Binder Design on a Helical Surface: Charge at One End, an Aromatic Patch at the Other

The target is the UPF0147 protein ENF95_01535, and the site is built entirely from its helices. It poses a mixed chemical problem. One end offers acidic and polar side chains, which call for charge and hydrogen bonding. The middle exposes a tryptophan, which calls for nonpolar or aromatic cover. Threonines, serines and asparagines lie between and around them. A binder has to serve all of these at once. Both the structures and the effects on binding described here are computed by a structure prediction model; none has been measured in a laboratory.

Target sequence: MDIETIIQALSQIKDDRTVPKNIRASCEECIKDLQNENEELSVRINACISTLDEVSNDPNIPSYTRTQIWNIVSMLEALQHSS

Starting binder, a minibinder of 94 residues: MRRIRRYLRRLIRRLRRRRRPRRFVRQAITVLEFADEVVAGEEPYLSRESIQNLIQYARRVRDRLRAEADEDEDARELLPFVEYYYRELREIVA

Here is the predicted structure of the unmutated complex.
């Protein structure tokens, strides 16, 4: 359970053309945030969780994408506590 | 079963009128609505993997509600519903 695994999961959504553009863009933003070494890891994780919680409430999110987002939030929360 | 869905809908409507719900309350509401649809058979095309992602997320929400229930009335009200749907979802994939 590490940042690279989380980035891979986000990339699967970002590159999935059946996923609405705004959701794909939010996943790309999370990847950029997680890769931003100018911020502490906990700050990067919290920013991503906040973004992904909003994405999971998007009325246009496909059901399978919502569960992918929830898997990523689960990984982020686990990473936050394993420091 | 039908009674649980009606009680859940009433609870969610009341909680959605709050102005600034805590993150775990919003997460619980969202997962319960989706879990109810899945248990009711209204998501027939979801893969087993997707349902297992839901189960793992529901477990994390349940654990957070358990930790908050002594101090937070919304957590106390939501917890029995998350416990119920968590068990039902696991039966689907069993």
């Amino acid at each position: 359970m590490d940042i690279e695994t989380i980035i891979q999961a986000l990339s699967q959504i970002k590159d999935d053309r059946t996923v609405p553009k705004n959701i794909r863009a939010s996943c790309e933003e999370c990847i950029k945030d997680l890769q931003n070494e100018n911020e502490e890891l906990s700050v990067r994780i919290n920013a991503c969780i906040s973004t992904l919680d909003e994405v999971s409430n998007d009325p246009n999110i496909p059901s399978y994408t919502r569960t992918q987002i929830w898997n990523i939030v689960s990984m982020l929360e686990a990473l936050q506590h394993s420091s | 079963m039908r009674r649980i869905r009606r009680y859940l809908r009433r609870l969610i409507r009341r909680l959605r009128r709050r102005r600034r719900p805590r993150r775990f309350v919003r997460q619980a509401i969202t997962v319960l609505e989706f879990a109810d649809e899945v248990v009711a058979g209204e998501e027939p095309y979801l893969s087993r993997e997707s349902i297992q992602n839901l189960i793992q997320y529901a477990r994390r929400v349940r654990d957070r509600l358990r930790a908050e229930a002594d101090e937070d009335e919304d957590a106390r009200e939501l917890l029995p519903f998350v416990e119920y749907y968590y068990r039902e979802l696991r039966e689907i994939v069993a």

In the starting model, helix 2 of the binder brings R23 and Q27 to target D53, with R23 also reaching target I49 and S50. Further along, binder T30, V31 and F34 meet target W70. The loop residues E43 and L46 sit at target S63. On helix 3, binder S50 and N53 meet target T67, L54 and Y57 cover W70, and R60 pairs with target E77.

1. The first step makes the substitution V31L on helix 2 of the binder. It is predicted to improve binding, and L31 is carried forward in the running best. V31 packs against target W70, whereas L31 only grazes it; elsewhere, binder L46 gains contact with target Y64. The thinner contact at W70 does not explain the gain, so the cause stays open.

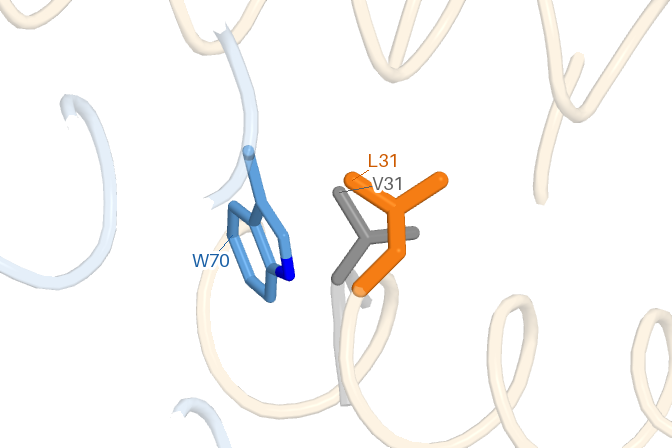
V31L in close-up, with the old side chain in gray, the new one in orange and target residue W70 in blue. These views use one predicted model apiece and draw its polar contacts as dashes; the text goes by what most predictions agree on, which may be fewer bonds.

2. This step combines T30Y on helix 2 with R60Q on helix 3. Predicted affinity falls sharply, and the running best stands. T30 hydrogen-bonds to target N57 and touches W70, while R60 forms a salt bridge with target E77 and packs on S74 and A78. The model cannot place the double variant with confidence. Tyrosine's much greater size may be hard to fit at position 30, but the loss cannot be assigned to either substitution.

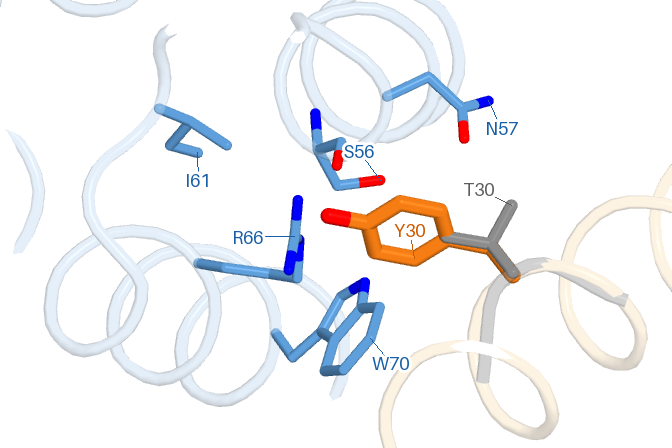
T30Y laid onto the earlier design's pose, with target residues S56, N57, I61, R66 and W70.

3. Here L46I in the loop is paired with Y57E on helix 3. The pair is strongly disfavored by the calculation and is not kept. L46 covers target S63 and Y64; Y57 lies against W70 and V73. With both changed, no reliable placement emerges. Glutamate puts a negative charge where an aromatic ring met nonpolar surface, a plausible source of trouble, though the leucine-to-isoleucine change is not separated from it.

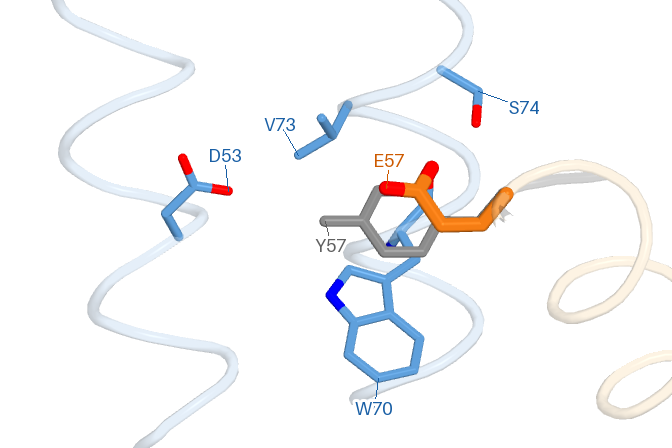
Y57E laid onto the earlier design's pose, with target residues D53, W70, V73 and S74.

4. The next pair is R23I on helix 2 and E43F in the loop. It is predicted to destabilize the complex badly, so the running best is unchanged. R23 forms a salt bridge with target D53, hydrogen-bonds to N46 and S50, and packs on I49; I23 holds none of these steadily. F43 trades E43's hydrogen bond to target S63 for packing on the same residue. Binder R26 picks up a salt bridge to D53, but Q27 loses its contacts there. Isoleucine's lack of charge probably matters, although the two substitutions are tested together.

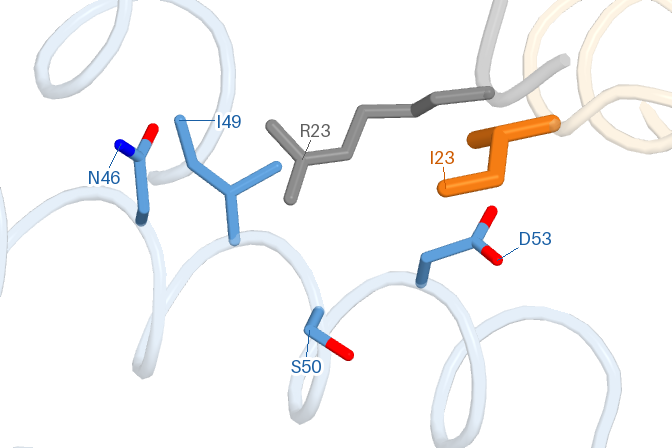
R23I in close-up, with target residues N46, I49, S50 and D53.

5. R23P now stands alone at that helix 2 position. Predicted affinity drops by a large margin, and R23 is retained. The proline keeps no lasting contact with the target, so the links to N46, I49, S50 and D53 all go, along with a hydrogen bond from binder Q27 to target E77. The simplest inference is that an uncharged side chain cannot replace arginine's pairing with D53.

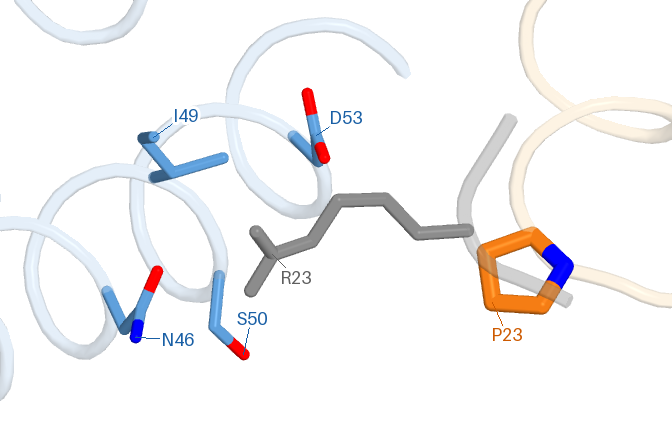
R23P in close-up, with target residues N46, I49, S50 and D53.

6. Y57S changes one residue of helix 3. The calculation disfavors it heavily, and Y57 stays. The tyrosine packs on target W70 and V73, but the serine variant gets no dependable position in the model. Serine is small and has no ring, so it likely leaves this nonpolar surface poorly covered.

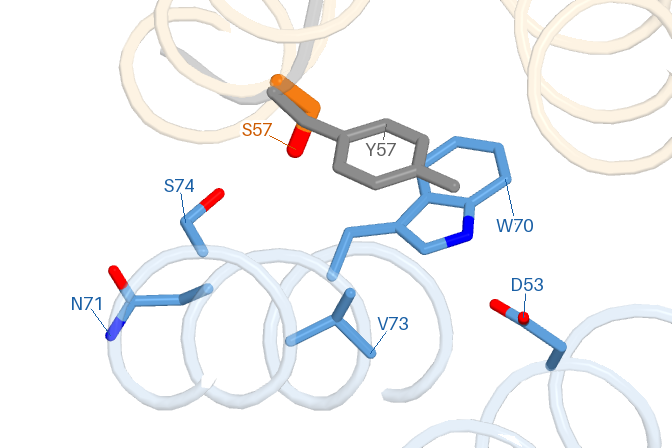
Y57S laid onto the earlier design's pose, with target residues D53, W70, N71, V73 and S74.

7. F34K on helix 2 is joined by R60E on helix 3. Together they are predicted to impair binding severely, and neither is adopted. F34 spans target S63, R66, T67 and W70, while R60 pairs with E77. The model finds no trustworthy arrangement for the variant. Both changes place like charges near each other, lysine by target R66 and glutamate by target E77, which may contribute; their shares cannot be divided.

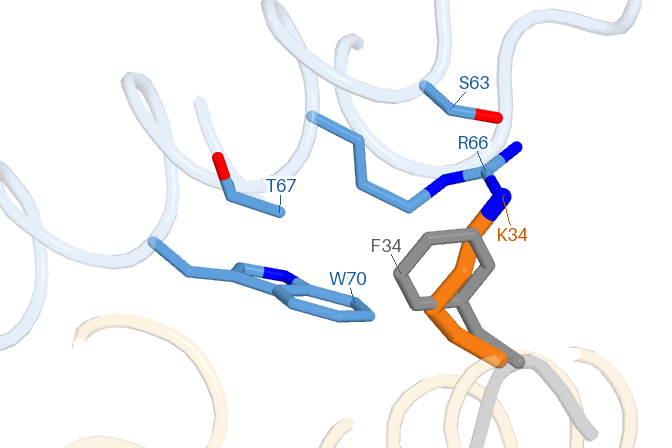
F34K laid onto the earlier design's pose, with target residues S63, R66, T67 and W70.

8. This step shortens an acid in the loop, E43D, and enlarges a helix 3 side chain, L54F. Predicted affinity falls far below that of the running best, which remains in place. E43 hydrogen-bonds to target S63 and L54 packs on W70, but neither contact can be read reliably in the variant. Phenylalanine's added bulk could be a problem beside W70, yet the shorter acid is an equally untested suspect.

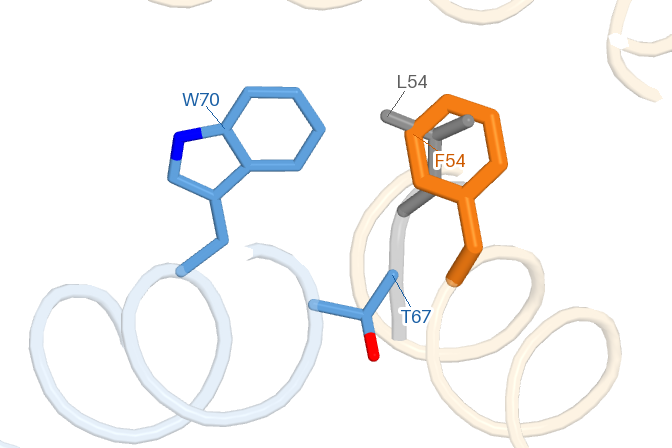
L54F in close-up, with target residues T67 and W70.

9. F34L is a single substitution on helix 2. It is strongly disfavored by the calculation, and F34 is kept. The phenylalanine touches target S63, R66, T67 and W70; with leucine, the modelled complex loses its confident placement. Leucine is nonpolar too, so greasiness alone appears insufficient here, and the aromatic ring seems to matter.

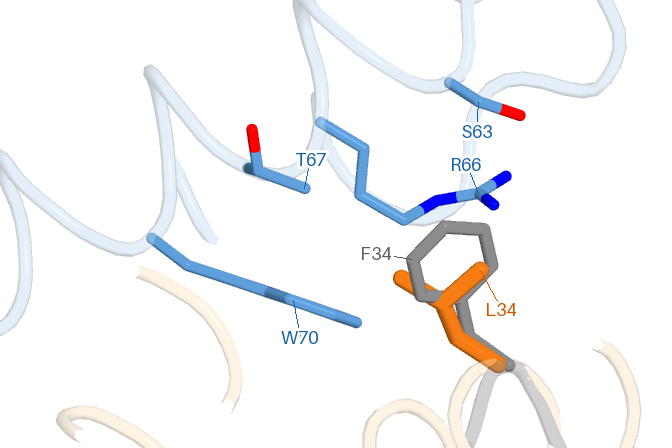
F34L laid onto the earlier design's pose, with target residues S63, R66, T67 and W70.

10. L31F revisits the position changed in the first step. It is predicted to impair binding, by a plain rather than a drastic margin, and L31 stays. Both side chains make only marginal contact with target W70. The visible losses lie elsewhere: binder R23 gives up its hydrogen bond to N46 and its packing on I49, and Q27 loses its bond to E77. Phenylalanine's larger size may disturb these neighbors.

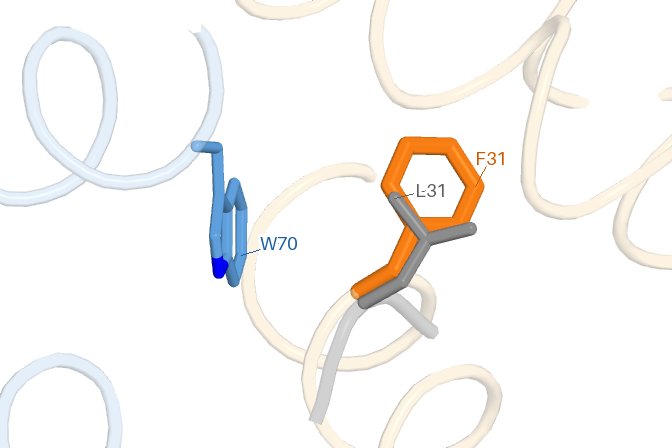
L31F in close-up, with target residue W70.

11. Q27N trims a polar side chain on helix 2. Predicted binding is essentially unchanged, so the running best is not replaced. Q27 hydrogen-bonds to target D53 and E77 and packs on D53; N27 keeps only the bond to D53. Binder R23 shifts from N46 and I49 toward D53, and R26 gains a salt bridge to target E54. The shorter amide still offers polar chemistry to D53, which may be why little is lost.

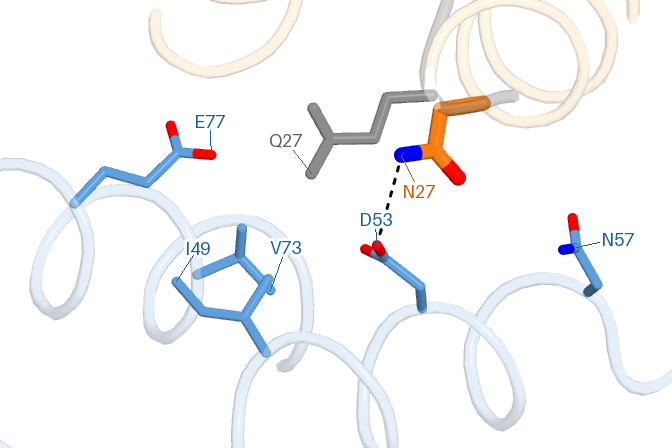
Q27N in close-up, with target residues I49, D53, N57, V73 and E77.

12. L46A cuts back a loop side chain. This is predicted to weaken binding greatly, and L46 is retained. Leucine packs on target S63 and Y64, while the alanine variant has no pose the model trusts. Alanine is probably too small to fill the same space.

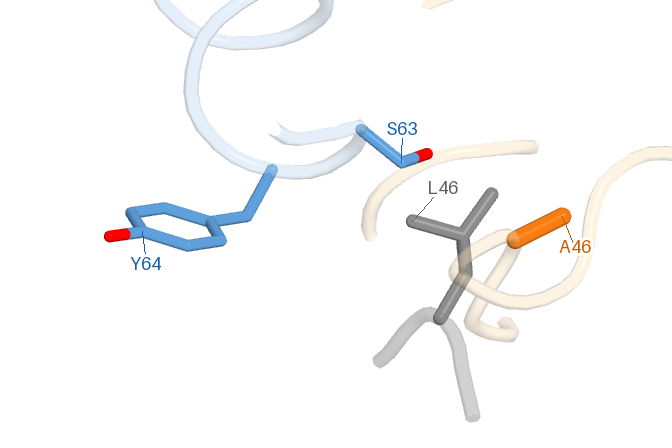
L46A in close-up, with target residues S63 and Y64.

13. R23G removes the side chain at the charged end of helix 2. The complex is predicted to be strongly destabilized, and arginine remains. G23 makes no stable contact, so the salt bridge to target D53 disappears with the contacts to N46, I49 and S50. Binder R60 gains a hydrogen bond to the backbone of target S74, but this does not compensate. Glycine has no charge to offer D53, the likeliest reason for the fall.

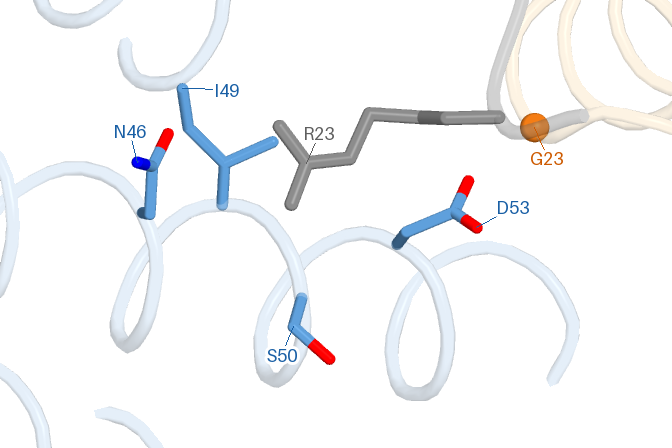
R23G in close-up, with target residues N46, I49, S50 and D53.

14. F34E on helix 2 comes with E43P in the loop. The calculation disfavors the pair by a wide margin, and the running best holds. The broad packing of F34 and the hydrogen bond from E43 to target S63 are both replaced by an uncertain placement. A charged glutamate is a poor stand-in for an aromatic ring against W70, but the proline may also contribute.

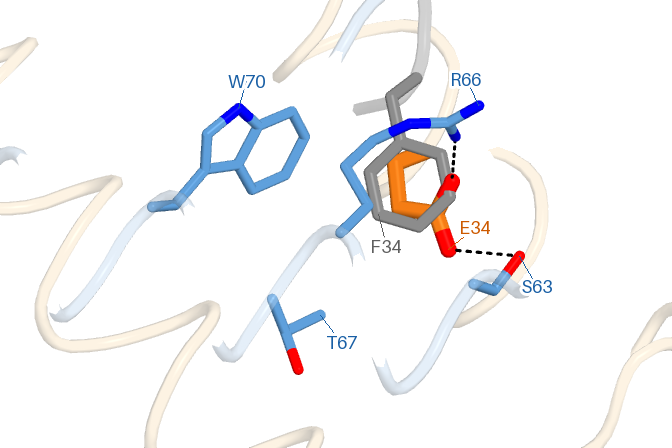
F34E in close-up, with target residues S63, R66, T67 and W70.

15. R60L tests the far end of helix 3 alone. Predicted affinity barely moves, and R60 stays in the running best. The salt bridge to target E77 and the packing on S74 and A78 vanish, leaving L60 against E77; hydrogen bonds from binder R23 to N46 and from Q27 to E77 also go. Leucine's nonpolar bulk may offset part of the lost charge pairing.

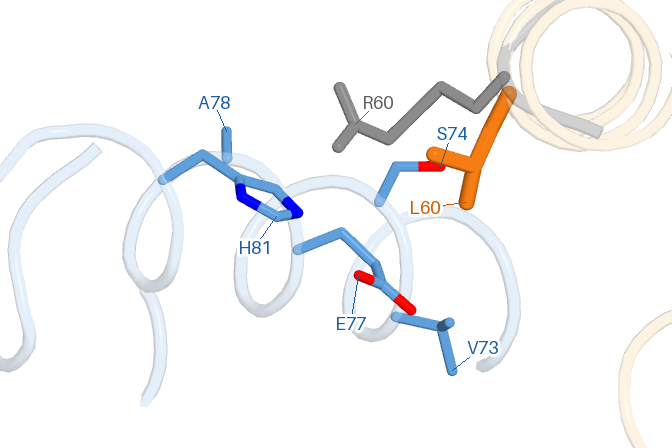
R60L in close-up, with target residues V73, S74, E77, A78 and H81.

16. Two helix 3 substitutions, S50D and L54T, are made together. The pair is predicted to improve binding, and both are carried forward alongside L31. D50 keeps the hydrogen bond and packing that binder S50 had with target T67 and adds contact with Y64. T54 still packs on W70, and binder T30 gains packing on N57. Aspartate's larger, charged side chain may help at position 50, but the gain belongs to the pair as tested.

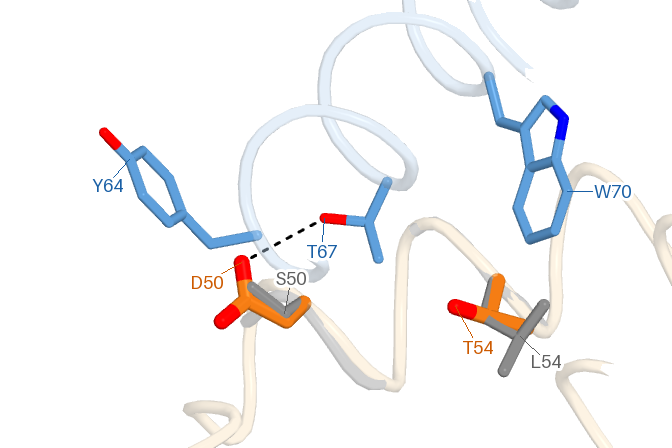
S50D and L54T in close-up, with target residues Y64, T67 and W70.

17. F34Q on helix 2 is combined with Y57F on helix 3. Predicted affinity falls steeply, and neither substitution is taken up. Q34 hydrogen-bonds to target R66 and still touches W70, but loses S63 and T67. F57 keeps W70 and loses V73. Glutamine's polar, non-aromatic side chain is a likely weakness, though the tyrosine change is not isolated.

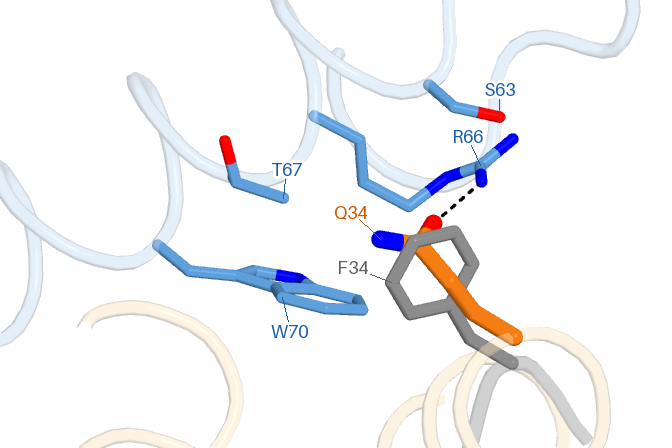
F34Q in close-up, with target residues S63, R66, T67 and W70.

The overall best is therefore the design from step 16, carrying V31L, S50D and L54T. Its predicted affinity is far above that of the starting binder, and its modelled interface is confident.

Final binder: MRRIRRYLRRLIRRLRRRRRPRRFVRQAITLLEFADEVVAGEEPYLSREDIQNTIQYARRVRDRLRAEADEDEDARELLPFVEYYYRELREIVA

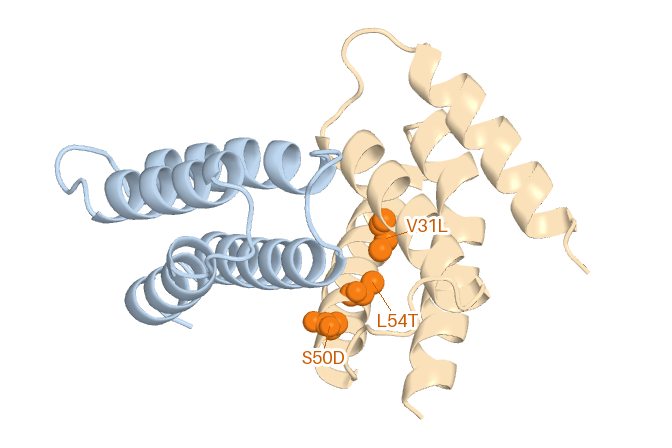
The whole final complex, with the target in pale blue, the binder in pale orange and the side chains that differ from the start shown as orange spheres.

What does this target want from a binder? At the acidic end, the predictions favor arginine at position 23, facing target D53; isoleucine, proline and glycine all fare far worse, the first of them alongside another change. Position 27 needs a polar side chain that reaches D53, and glutamine and asparagine serve about equally.

Around target W70, the predictions favor phenylalanine at 34. Leucine fails there by itself, and lysine, glutamate and glutamine fail in combinations. Tyrosine is favored at 57: serine alone is costly, while glutamate and phenylalanine are tested only with partners. At 31, leucine is preferred over both smaller valine and larger phenylalanine. In the loop, leucine at 46 should not be cut to alanine; isoleucine remains unresolved.

Other positions carry more doubt. Aspartate at 50 and threonine at 54 are favored as a pair, facing target T67 and W70. Threonine at 30 and glutamate at 43 are best kept for now, since their replacements fail only in company. Position 60 is more forgiving, as leucine nearly matches arginine despite losing the salt bridge to E77. Binder N53, beside target T67 and N71, is never varied, so its importance is unknown. The main things to avoid are losing the positive charge opposite D53 and giving up the aromatic cover over W70.